Student: The target is the molybdopterin synthase sulfur carrier subunit from Actinomycetota.

Target sequence: MATVLFFAQAREAAGTGMLTSEGSTIAEVMDDLCSRLGTGFAEVAATSRVWRNGEPAGGDDPVGRTDEVAVLPPVSGG

Starting minibinder: SPTPLEILARVFEALRNSPKAPDTLVEQAEQALEYAKAGPPAQARRFIRTFLRILRALAADNGFSVDRAMQ

Backbone model:
């Protein structure tokens, strides 16, 4: 299970700063979280960057048990 | 010489004191510091390294360099 950290509006939408997910790719992790946290979180997540271990990550990227996944809403309105 | 946690705190302070830093970036830096302090001791150094890379990249996207604070 990977550790998922939520920032700013994603933290507010998740109702917590941290959860774990058993997804084995970024896409699976995000699908798991959206299913568990509901449409309010899913809307924020859709516009958020996702990072793995301090690097930008794509949906097919593998996720392991020691990975740290960050959900980062847009910083600027752009 | 500064510890990883001290470096993260310096980055947060640099962003907080910047008049042009977006509020959301400052909030994310504060939350990164919170997570680094509250995280498992065995993983604290990894958490801080991850957050420093994230914050450096986000600051650069907004036209800021935090490299001096990271020294």
């Amino acid at each position: 299970m990977a550790t998922v950290l939520f920032f700013a509006q994603a933290r507010e939408a998740a109702g917590t700063g941290m959860l774990t997910s058993e997804g084995s790719t970024i896409a699976e992790v995000m699908d798991d979280l959206c299913s568990r946290l509901g449409t309010g979180f899913a809307e924020v997540a859709a516009t958020s960057r996702v990072w793995r271990n301090g690097e930008p990550a794509g949906g097919d990227d593998p996720v392991g048990r020691t990975d740290e996944v960050a959900v980062l809403p847009p910083v600027s309105g752009g | 010489s500064p510890t990883p946690l001290e470096i993260l705190a310096r980055v947060f302070e640099a962003l907080r004191n910047s008049p042009k830093a977006p509020d959301t970036l400052v909030e994310q830096a504060e939350q990164a510091l919170e997570y680094a302090k509250a995280g498992p001791p065995a993983q604290a150094r990894r958490f801080i390294r991850t957050f420093l890379r994230i914050l450096r990249a986000l600051a650069a996207d907004n036209g800021f360099s935090v490299d001096r604070a990271m020294q």

Tutor: Nothing here is measured; the structures and the effects on binding are all computed predictions.

Student: Binder Q31 rests against target F7 and R11 and hydrogen-bonds to the backbone of A8. Is Q31W a gain-of-affinity mutation?

Tutor: No, predicted affinity falls sharply. The variant has no reliable bound position, perhaps because tryptophan is too bulky here and cannot reproduce glutamine's hydrogen bond.

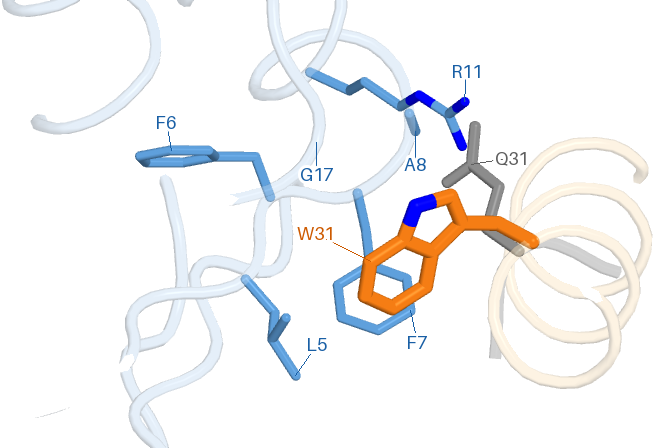
Q31W near target F7, A8 and R11, with the old side chain gray, the new one orange and target residues blue. These views use one predicted model apiece and draw its polar contacts as dashes; the discussion ignores those that don't recur across predictions.

Student: Binder E34 forms a salt bridge with target R11. Would the E34D variant lose grip?

Tutor: Yes, its modelled grip loosens. D34 makes no lasting contact, and binder L25 loses target V75. Aspartate keeps the charge but is probably too short to reach R11.

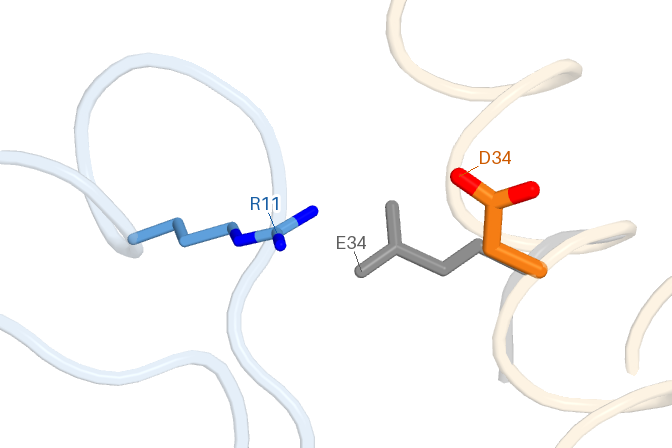
E34D beside target R11.

Student: Does E34V, replacing that same salt-bridging glutamate, make it bind better?

Tutor: No, it is predicted to bind far worse, with no dependable placement on the target. Valine offers neither charge nor reach, and pairing with target R11 seems to need both.

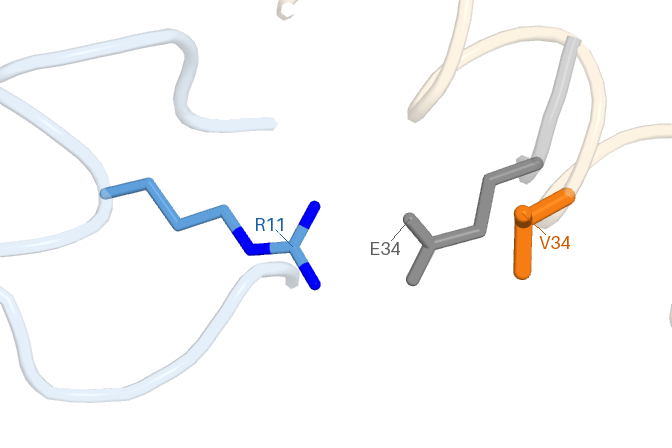
E34V overlaid on the earlier pose, with target R11.

Student: Binder R46 hydrogen-bonds to target N53 and the backbone of T66. Does R46L strengthen binding?

Tutor: No, computed binding gets much weaker, and the complex becomes uncertain. Leucine's side chain cannot make either hydrogen bond, which may be why.

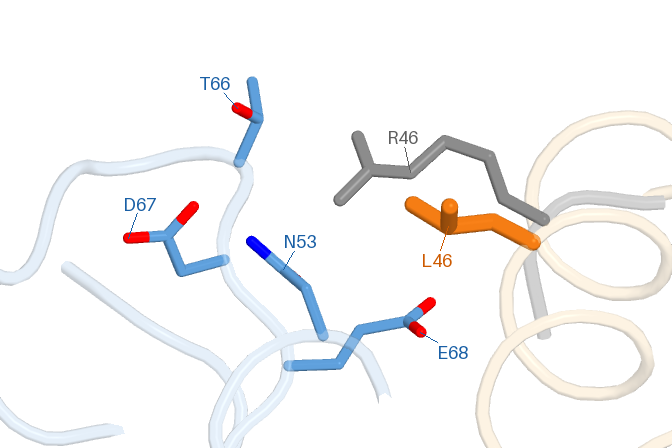
R46L overlaid on the earlier pose, with target N53 and T66.

Student: Binder Y35 lies against target L5, F7 and G17, hydrogen-bonding to the backbones of F6 and G17. Might Y35S bind more poorly?

Tutor: Yes, much poorer binding is expected, and no clear binding mode emerges. Serine keeps a hydroxyl but presumably needs the ring to cover that surface and reach the backbone.

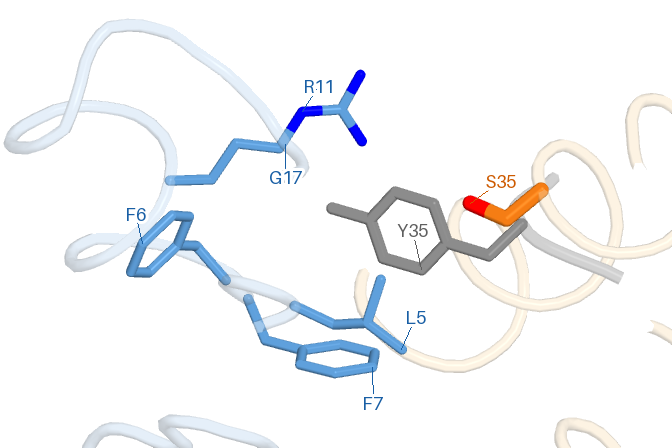
Y35S overlaid on the earlier pose, with target L5, F6, F7 and G17.

Student: T24F with Y35N changes that tyrosine and binder T24, which touches target V75. Does the pair hurt binding?

Tutor: Yes, it hurts predicted binding badly, leaving no trustworthy pose. Losing the ring is a plausible cause, given Y35S, but the two mutations cannot be separated.

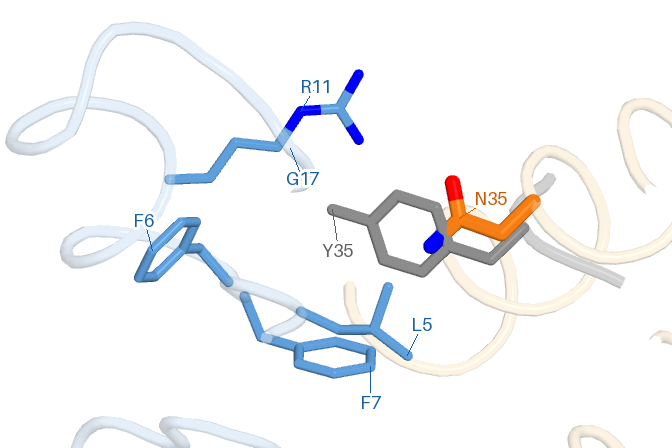
Y35N overlaid on the earlier pose, with target L5, F7 and G17.

Student: Binder I54 nestles against target W51, G54 and L72. Does I54T gain affinity?

Tutor: No, predicted affinity drops steeply, and the binder's placement is unclear. The smaller, polar threonine probably suits this hydrophobic patch poorly.

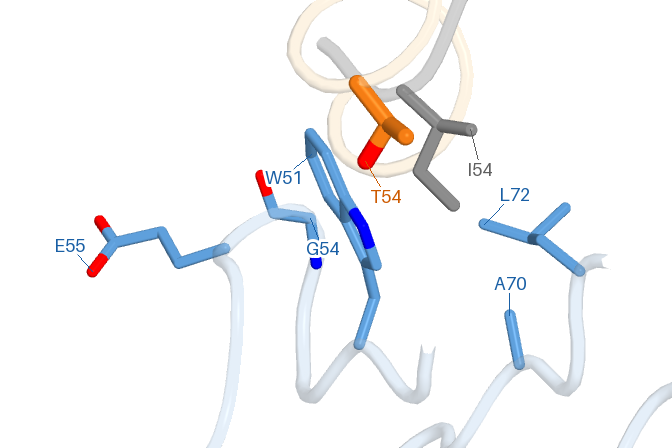
I54T overlaid on the earlier pose, with target W51, G54 and L72.

Student: Binder E34 pairs with target R11, and binder F51 sits on target L5 and F7. Would E34W with F51M lose grip?

Tutor: Yes, its grip is expected to loosen. W34 finds no stable partner, and M51 only grazes L5 and F7. Binder Q28 gains target A8, but binder P22, T24 and E27 lose packing. Both the missing salt bridge and the missing ring could contribute.

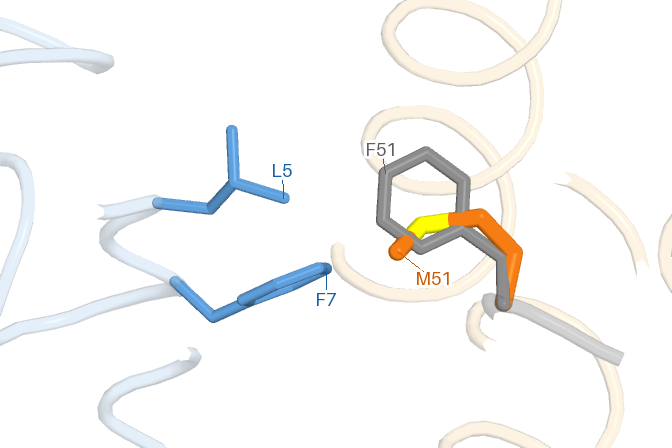
F51M beside target L5 and F7.

Student: Binder G39, in a loop, has no consistent target contact. Does G39M make it bind better?

Tutor: Yes, predicted binding goes up, and G39M enters the working design. M39 just brushes target M18, while binder Q28 gains target L72 and binder R53 hydrogen-bonds to the backbone of target N53. So light a touch explains little; the binder may settle slightly differently.

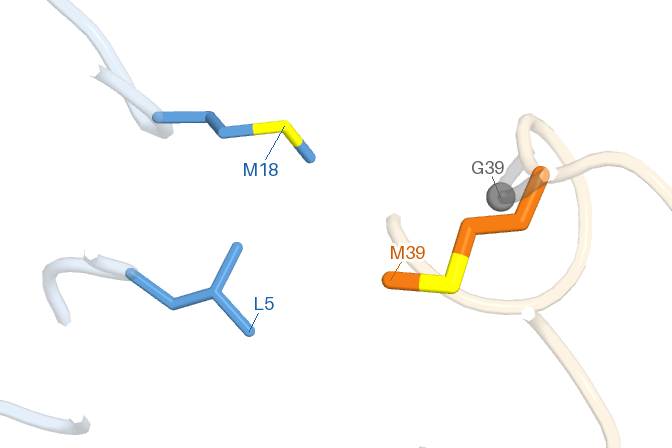
G39M beside target L5 and M18.

Student: Binder Q31 meets target F7, A8 and R11, and binder F51 now touches target F7 and L72. Does Q31Y with F51D strengthen binding?

Tutor: No, modelled binding gets much weaker, with no convincing arrangement of the complex. Tyrosine may crowd glutamine's site, and aspartate would put a charge against hydrophobic residues. Either could be responsible.

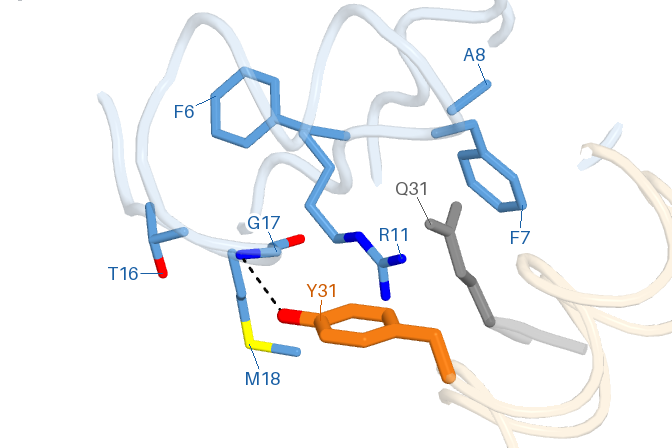
Q31Y beside target F7, A8 and R11.

Student: Binder Y35 covers target L5, F7 and G17, while binder N62 skims target V75 and S76. Might Y35N with N62E bind more poorly?

Tutor: Yes, far poorer binding is expected. N35 touches target M18 instead, without the backbone hydrogen bonds, E62 still only skims its neighbors, and packing shifts elsewhere. The tyrosine's loss is the likelier cause, though it is not isolated.

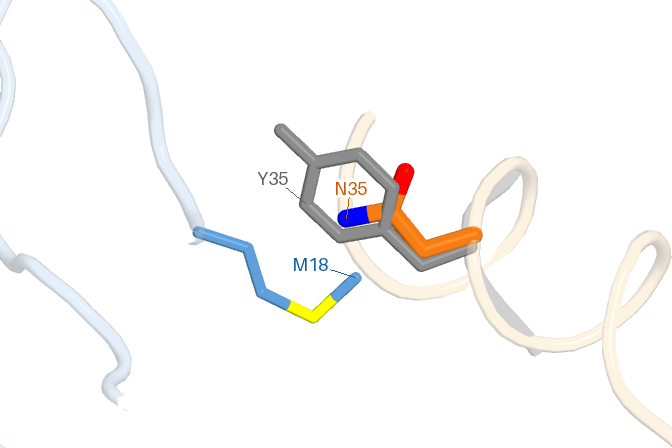
Y35N near target M18, with the old binder overlaid on the new pose.

Student: In the working design, binder I54 contacts target W51 and G54. Does I54L hurt binding?

Tutor: Yes, it hurts greatly in the prediction. L54 keeps target W51 but trades G54 for A70, and binder T24 and Q28 lose target V75 and L72 respectively. Together with I54T, this suggests that both isoleucine's shape and its hydrophobicity matter.

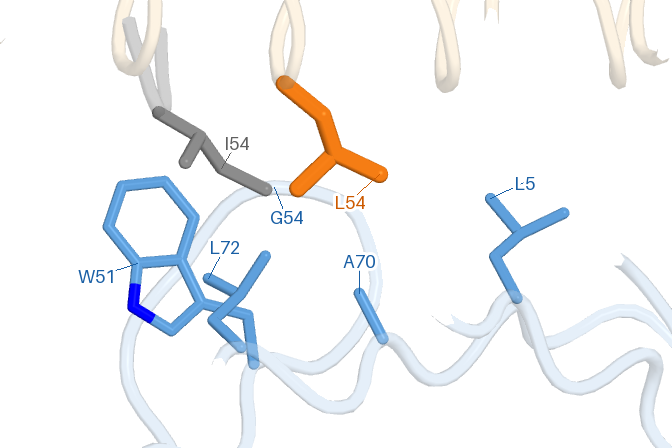
I54L beside target W51, G54 and A70.

Student: Binder E27 touches target A8 near the like-charged target E12, and binder E34 bridges to target R11. Is E27M with E34W a gain in affinity?

Tutor: No, computed affinity is greatly reduced. M27 still touches A8, but W34 holds nothing steadily. Any relief of charge repulsion seems outweighed by the lost salt bridge, though neither mutation appears alone.

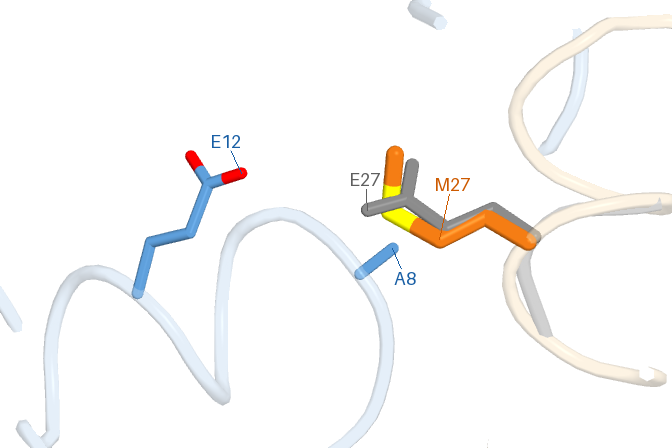
E27M beside target A8 and E12.

Student: Binder Q43 makes only glancing contact with target E68. Would the Q43R variant lose grip?

Tutor: No, its predicted grip stays about the same. R43 hydrogen-bonds to target T3, but that may only repay the cost of displacing water and fixing a flexible side chain. The working design keeps Q43.

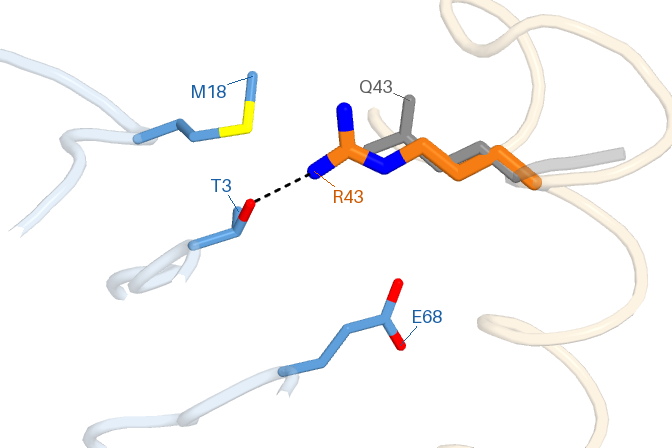
Q43R beside target T3, M18 and E68.

Student: Binder Q28 lies against target F7 and L72 and hydrogen-bonds to the backbone of P73. Does Q28I make it bind better?

Tutor: Yes, predicted binding rises a great deal, and Q28I joins the working design. I28 keeps F7 and L72 without the hydrogen bond. Binder Y35 gains a hydrogen bond to target R11, while binder F51 loses target L72 and binder R53 loses its bond to target N53. A nonpolar side chain probably suits this greasy patch better than an amide.

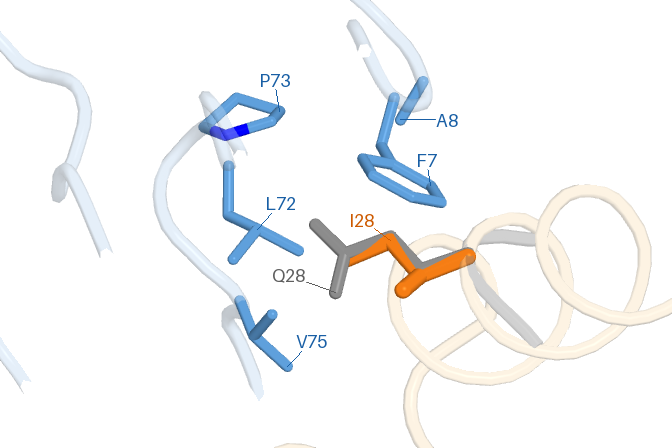
Q28I beside target F7, L72 and P73.

Student: Binder D61 forms a salt bridge with target R49. Does D61E strengthen binding?

Tutor: No, modelled binding stays about the same. E61 makes the same bridge, so either length apparently serves. The working design is unchanged.

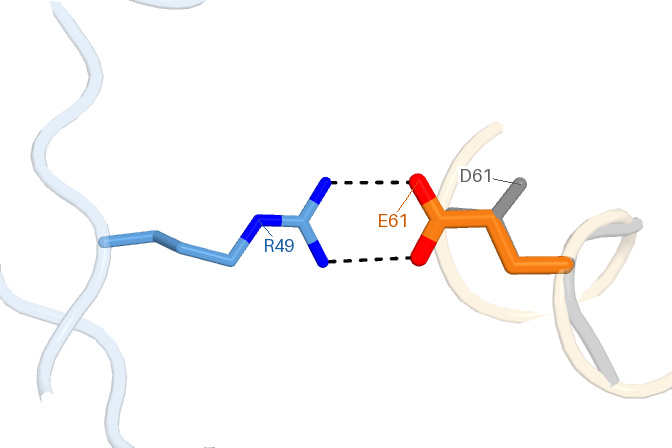
D61E beside target R49.

Student: Binder T50 touches target N53, and binder D61 pairs with target R49. Might T50N with D61E bind more poorly?

Tutor: No, it is predicted to bind better, and both mutations are kept. N50 and E61 retain those partners, and binder R53 regains its hydrogen bond to the backbone of target N53. Since D61E alone changes little, T50N probably supplies the gain, alone or in concert with it, perhaps by allowing that bond.

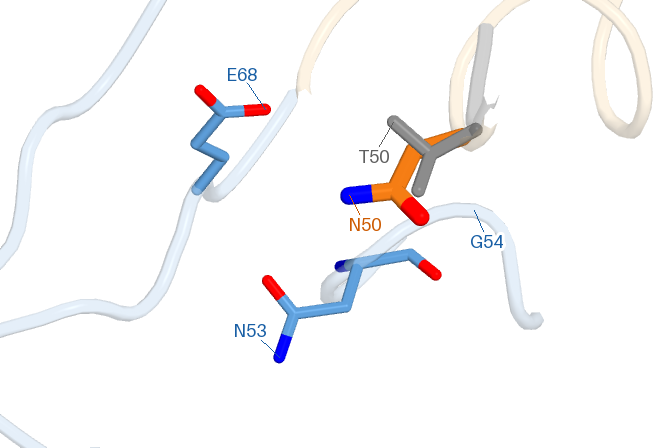
T50N beside target N53, G54 and E68.

Student: Which design ranks best overall?

Tutor: The one carrying Q28I, G39M, T50N and D61E. It is predicted to bind far better than the start, with a confidently modelled interface.

Its sequence: SPTPLEILARVFEALRNSPKAPDTLVEIAEQALEYAKAMPPAQARRFIRNFLRILRALAAENGFSVDRAMQ

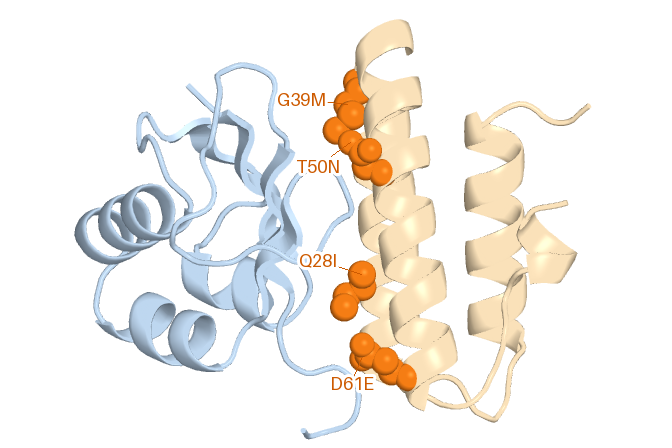
The final complex, with the target pale blue, the binder pale orange and side chains that differ from the start as orange spheres.

Student: What does this target want from a binder?

Tutor: The predictions favor well-fitted hydrophobic side chains on two binder helices: isoleucine at 28 against target F7 and L72, isoleucine at 54 against target W51, and probably phenylalanine at 51 against target F7. They also favor polar groups with the reach to meet their partners: binder Y35 and Q31 bonding to the target backbone, and binder E34 pairing with target R11. Binder R46 is preferred to leucine, although its starting hydrogen bonds are not evident in the final complex.

Around that core, they favor binder methionine at 39 and probably asparagine at 50, and accept either acid at 61 opposite target R49. They argue against a bulky ring at binder position 31, a shortened or missing acid at 34, a small residue at 35, and even the modest change to leucine or threonine at 54.